# Side-chain changes in a minibinder against a bacterial VOC family protein

The target was a bacterial VOC family protein.

Target sequence: MKPGVTGIGGVFFKSDDPIKLTEWYKKHLNFKLDEQGYMNFSWRESDNPEMKGLTVWSPFPKDTEYFNPGGNSYMINYRVHELDKLLKQLREAGVEVDEKVEEYDYGKFAWIMDPEGNRVELWEPSDDANELFGAG

Starting binder sequence: MYFNPEASPPGIAAERLYGRLKRAIRRVERRLADPDSGLSDDERRALEERLERLRRFKAALRAAIEAMLQ

All structures and shifts in binding were computational predictions, and none was verified by experiment.

## The N-terminal loop and the start of helix 1

The first design carried Y2W, in the binder's N-terminal loop, where Y2 only grazed target Q36. Predicted affinity for the target worsened relative to the starting binder. The variant could not be placed reliably on the target, so no contacts explained the loss.

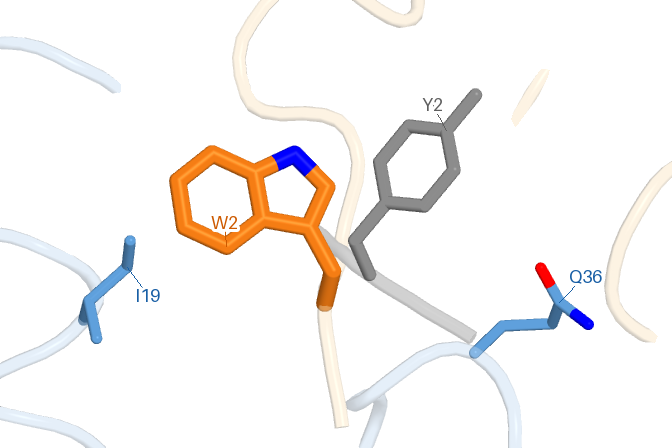
Y2W beside target I19 and Q36, with the old side chain in gray, the new one in orange and target residues in blue. Here and below, any dashes link polar atoms that lie close in one sampled model; some don't hold up in repeat predictions, and the text doesn't count them.

P9V replaced a proline at the start of helix 1 that nestled against target F12, F60, Y66 and M75. In silico, the change lowered affinity sharply. No dependable binding geometry emerged. Valine is also nonpolar, which suggested that proline's ring shape or backbone constraint mattered beyond hydrophobicity.

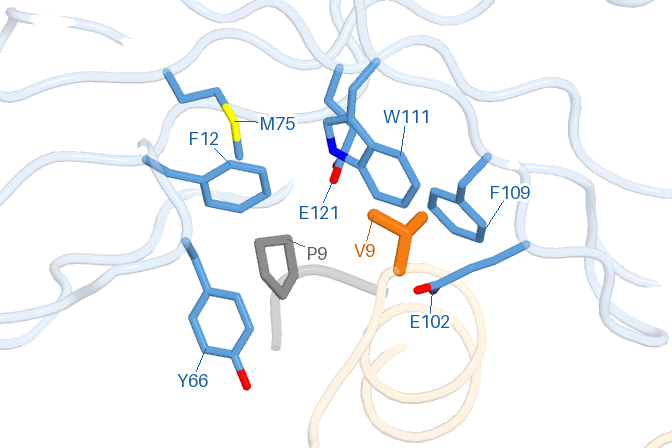
P9V, superimposed on the earlier pose, among target F12, Y66, M75, F109 and W111.

M1S shortened the binder's first residue, which rested on target Q36. Following this change, the modelled complex was more stable, and the design became the current lead. Serine only brushed target Q36 and G37, while binder F3 gained packing against target I19 and binder R16 lost its salt bridge to target D34. A small polar residue may have suited the chain end and let the loop settle differently.

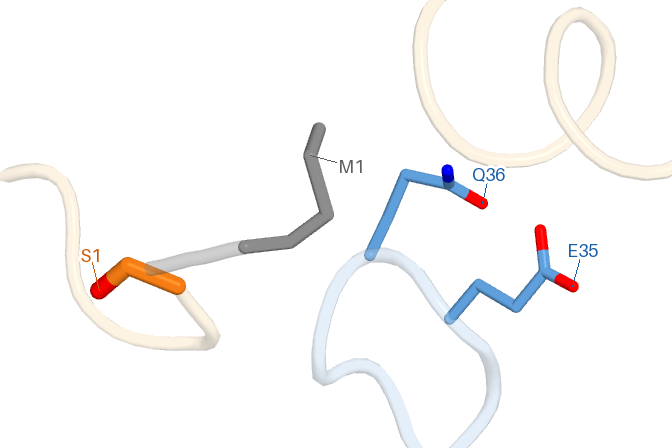
M1S near target E35 and Q36.

S8D put a carboxylate where the loop serine lay against target Y66. The variant showed much poorer predicted binding than the current lead. Its placement was uncertain, but the cost of stripping water from a charge beside an aromatic surface was a plausible cause.

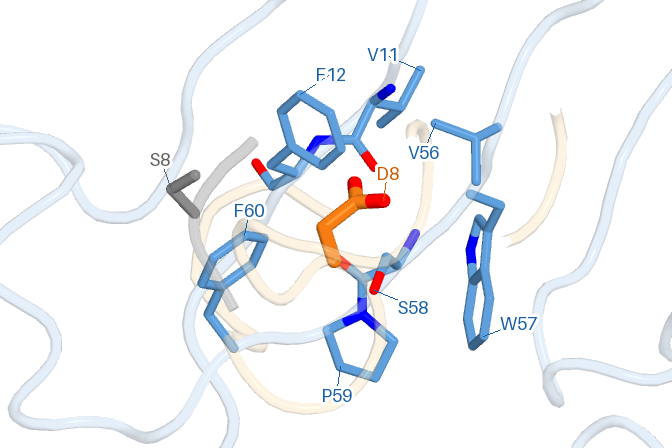
S8D, superimposed on the earlier pose, with target F12, V56, W57 and F60.

## Along the helices

A14D altered a helix 1 alanine that sat against target Y106. Given this change, the variant was expected to fall far short of the current lead in binding. No trustworthy complex was obtained. A close fit between a methyl group and an aromatic ring probably left little room for a larger, charged group.

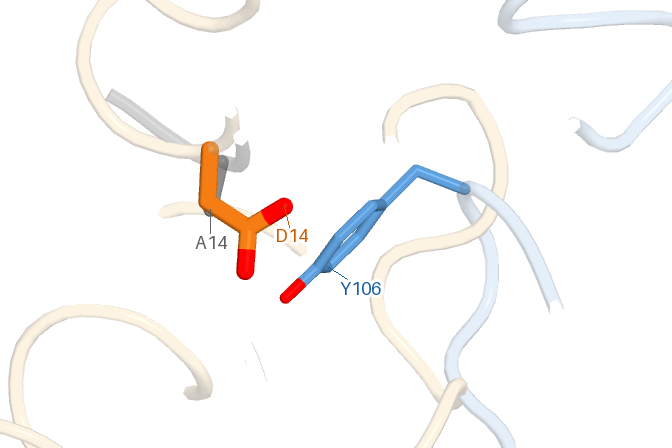
A14D, superimposed on the earlier pose, beside target Y106.

The next design combined Y2L+E15Q+A64Y. Binder Y2 had skimmed target Q36, G37 and Y38, binder E15 had hydrogen-bonded to target Y38, and A64 in helix 2 had lightly contacted target Y104 and Y106. Computed affinity worsened greatly. The variant's position on the target was unresolved, and the loss could not be assigned to any one change.

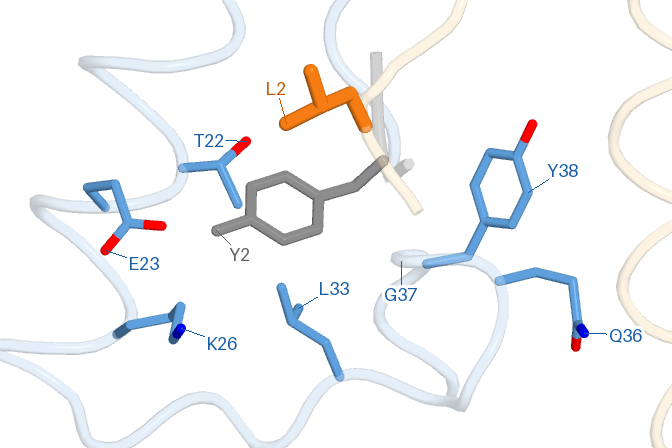
Y2L, superimposed on the earlier pose, near target Q36, G37 and Y38.

L21A trimmed a helix 1 leucine that leaned on target L132. In silico, the change raised affinity, and it joined M1S in the current lead. Alanine kept only marginal contact with L132. Binder R20 regained a hydrogen bond to target S42 that the starting design had also made, and binder R16 lost packing against target L54. Less bulk may have helped the neighbouring R20 settle, although the contacts did not clearly account for the gain.

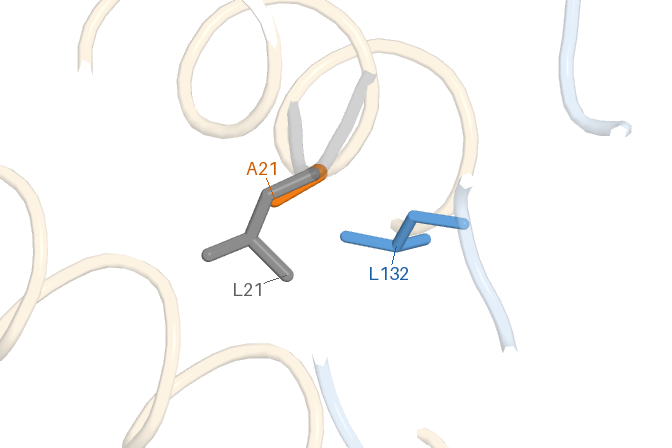
L21A next to target L132.

## The target surface around Y66 and Y38

P9I placed a larger, branched side chain where proline met target F12, F60, Y66 and M75. With this change, the complex was predicted to be far less stable. Isoleucine retained the aromatic partners but exchanged target M75 for E121, and binder E6 lost its backbone hydrogen bond to target Y66. As with valine, nonpolar character seemed insufficient, perhaps because proline also shaped the preceding loop.

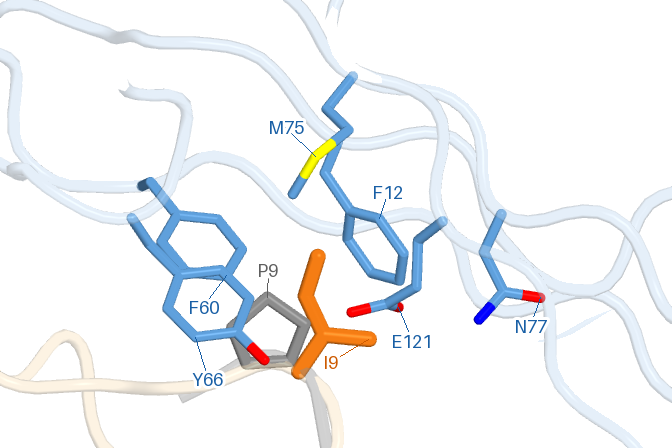
P9I among target F12, F60, Y66, M75 and E121.

S8L enlarged the serine that adjoined target Y66. This variant showed poorer computed binding. Leucine found no consistent partner on the target, and the backbone hydrogen bond between binder E6 and target Y66 again disappeared. Together with S8D, this suggested that the position needed a compact residue able to stay against Y66.

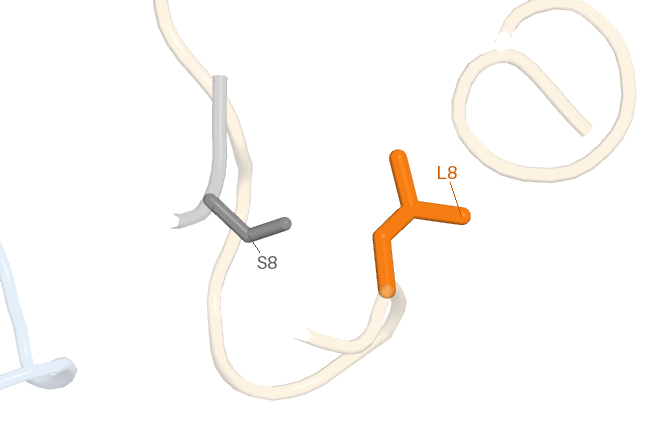
S8L, with the old binder superimposed on the new pose and no target residue close enough to draw.

R16V replaced a helix 1 arginine that, in the current lead, contacted target D34, Y38, N40 and V56, hydrogen-bonded to Q36 and N40, and again formed the D34 salt bridge. The variant was expected to surpass the current lead in binding, and the change was carried forward. Valine packed against target Y38, N40, L54 and V56. Binder E15 gained packing on target Y38, while binder R20 gained a hydrogen bond to target N40 and lost packing on L54. A short nonpolar group apparently suited this partly hydrophobic patch better than a flexible, charged one, despite the polar bonds given up.

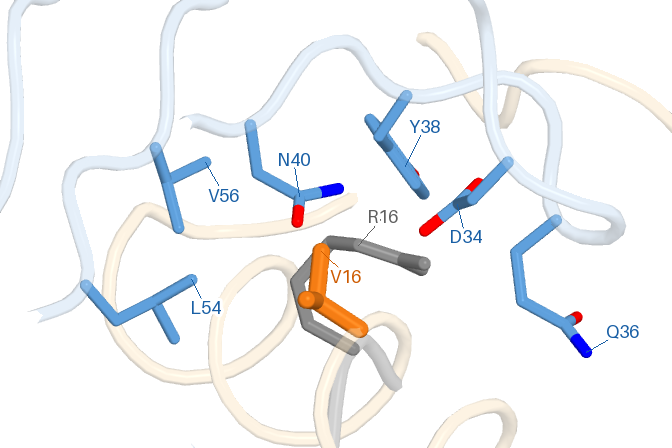
R16V with target D34, Q36, Y38, N40, L54 and V56.

S8P introduced a ring in place of the serine beside target Y66. Predicted affinity was roughly maintained, and the current lead kept serine. Proline preserved the Y66 contact, consistent with a preference for compact, uncharged residues. Added packing of binder P5 on target P61, and of binder I12 on target F12 and V56, brought no clear advantage.

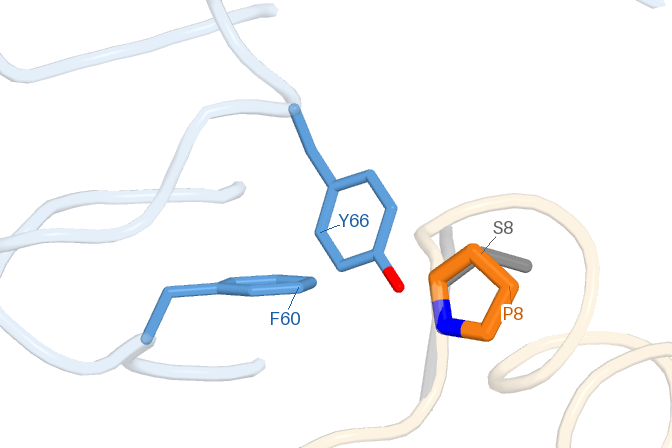
S8P beside target F60 and Y66.

## The loop and the binding face of helix 1

Another design combined F3Y+A7L+P10K. Binder F3 had rested on target P18, I19 and Y38, and binder A7 had grazed target Y38, F60 and Y66. Binder P10 had packed against target F109 and W111, with a backbone hydrogen bond to Y106. In silico, the combination raised affinity, and all three changes entered the current lead.

Binder Y3 kept its packing and added a hydrogen bond to the backbone of target P59, whereas L7 remained peripheral. Binder K10 retained the proline's contacts, added target Y104 and formed a salt bridge with target E102. Lysine can lay its hydrocarbon stem across aromatic rings while its tip reaches an acid, but this design could not separate the contributions.

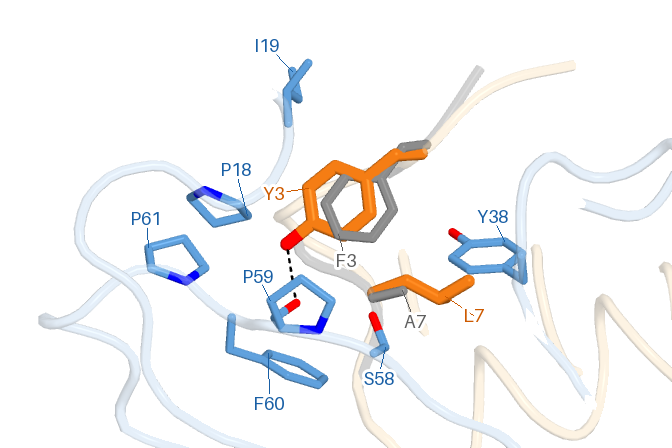
F3Y and A7L with target P18, I19, Y38, P59 and F60.

E15Y replaced a glutamate that hydrogen-bonded to target Q36 and lay against Y38. Following the change, the modelled complex was about equally stable, so glutamate was retained. Tyrosine packed on both residues without the hydrogen bond. Binder L7 gained packing on target Y38 as binder V16 lost it, and binder A64 settled against target Y104. These exchanges may have offset one another.

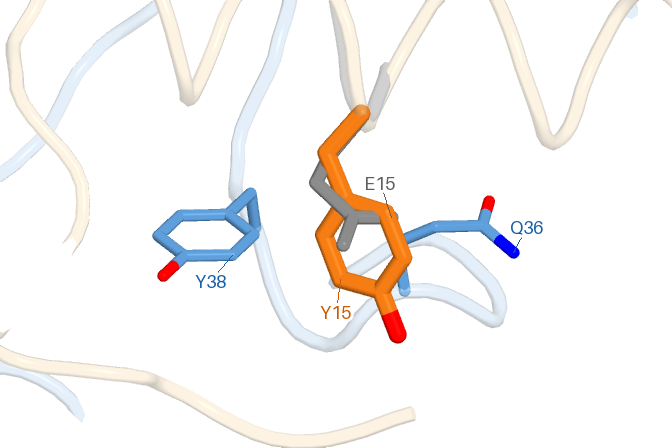
E15Y beside target Q36 and Y38.

R20T shortened an arginine that hydrogen-bonded to target N40, S42 and the backbone of L132 and F133, and also packed against L132. The variant showed poorer predicted binding. Threonine kept only the L132 packing, presumably lacking the reach to span that network. Binder A13 lost contact with target W123, binder L17 traded target L54 for L132, and a new hydrogen bond from binder R27 to the backbone of target A135 did not compensate.

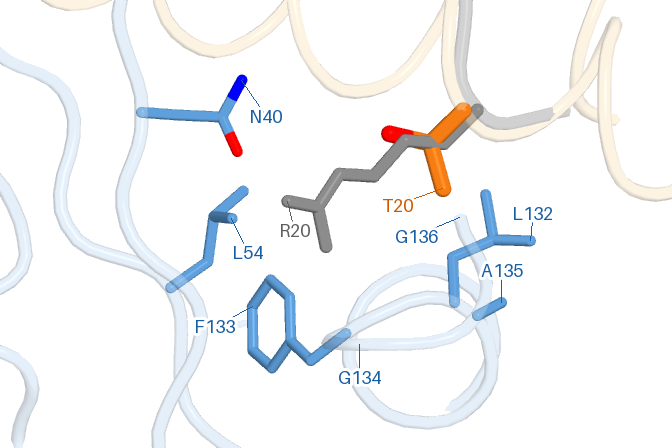
R20T with target N40, L54, L132 and F133.

P9F put an aromatic ring where proline fitted among target F12, F60, Y66 and M75. Given this change, binding was expected to fall far short of the current lead's. Phenylalanine kept target F12 and Y66, made a backbone hydrogen bond to Y66, and reached V56, N77, F109, E121 and W123, but left F60 and M75. Binder E6, K10 and I12 lost contacts with target Y66, W111 and V56, respectively. Despite the wider reach, removing proline again appeared to disturb the surrounding fit.

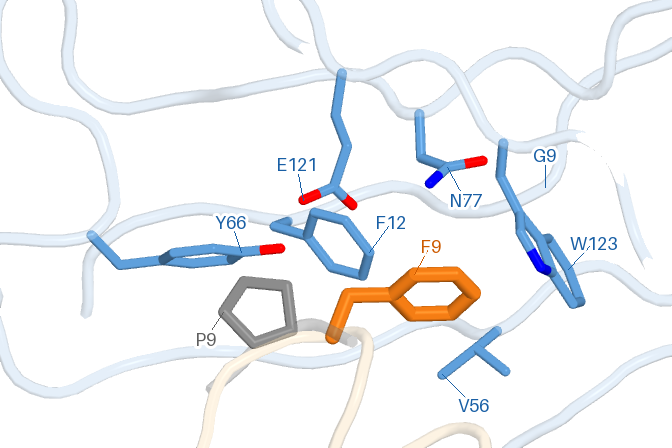
P9F among target F12, V56, Y66, N77, E121 and W123.

Y3F removed the hydroxyl from a tyrosine that packed on target P18, I19 and Y38 and hydrogen-bonded to the P59 backbone. Computed affinity was essentially maintained, and tyrosine stayed. The packing survived, but the P59 bond was lost, as was one from binder R27 to the backbone of target G136. The earlier combined gain therefore probably owed more to A7L, P10K or both.

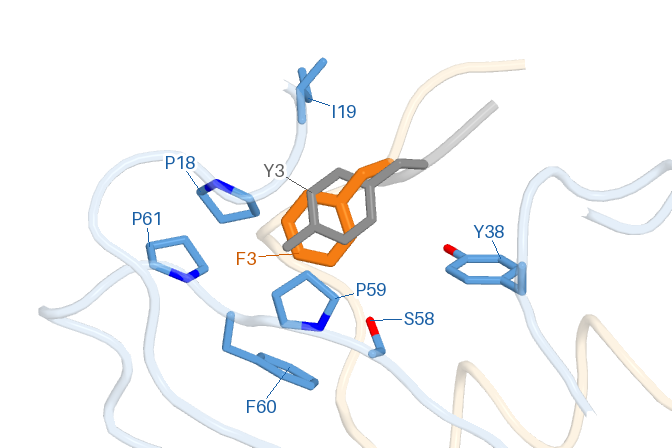
Y3F near target P18, I19, Y38 and P59.

E6D shortened a loop glutamate that made a backbone hydrogen bond to target Y66. In silico, the change did not appreciably alter affinity, and it was not adopted. Aspartate made the same bond, as might be expected of a main-chain interaction.

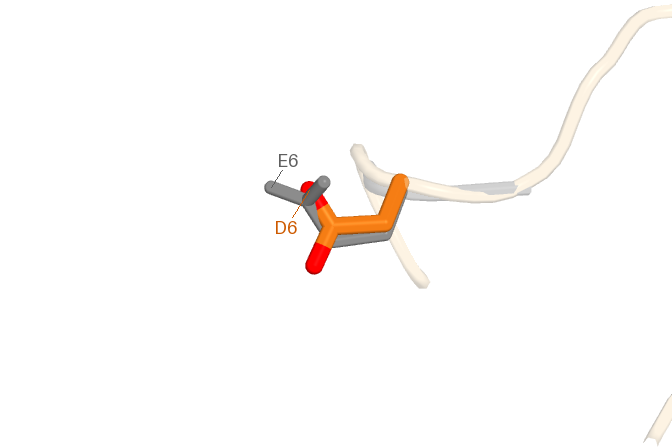
E6D, with no target residue close enough to draw.

## The interface as a whole

The best design overall carried M1S+F3Y+A7L+P10K+R16V+L21A. It was predicted to bind far better than the starting binder, with a confidently modelled interface.

Final binder sequence: SYYNPELSPKGIAAEVLYGRAKRAIRRVERRLADPDSGLSDDERRALEERLERLRRFKAALRAAIEAMLQ

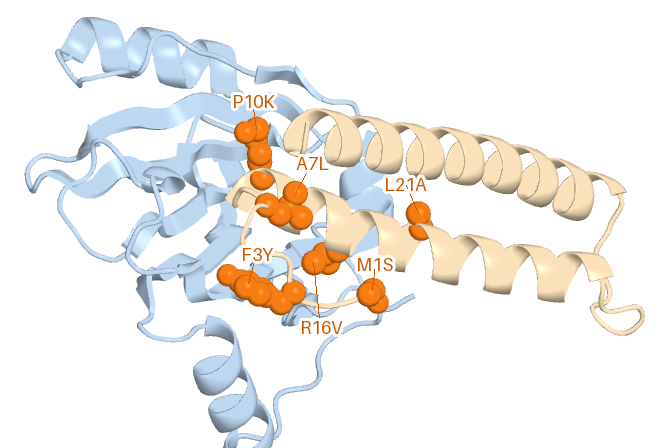
The final complex, with the target in pale blue, the binder in pale orange and side chains that differ from the start as orange spheres.

The predictions favored a binder whose first helix fitted closely against the target's aromatic and aliphatic surface. That meant proline at position 9, alanine over aspartate at 14, valine over arginine at 16, and alanine over leucine at 21. At 20 they favored arginine, which linked target N40 and S42 to the backbone of L132 and F133. Lysine at 10 complemented target E102 and nearby aromatics, although it was never tested alone. Binder I12, L17, F57, L61 and M68 supplied further nonpolar packing but were not varied.

In the binder's loop, the predictions favored serine over methionine at position 1 and accepted phenylalanine or tyrosine at 3, either acid at 6, and serine or proline at 8. They argued against tryptophan at 2, leucine at 8 and threonine at 20, and most strongly against aspartate at 8 or 14 and every tested replacement of P9.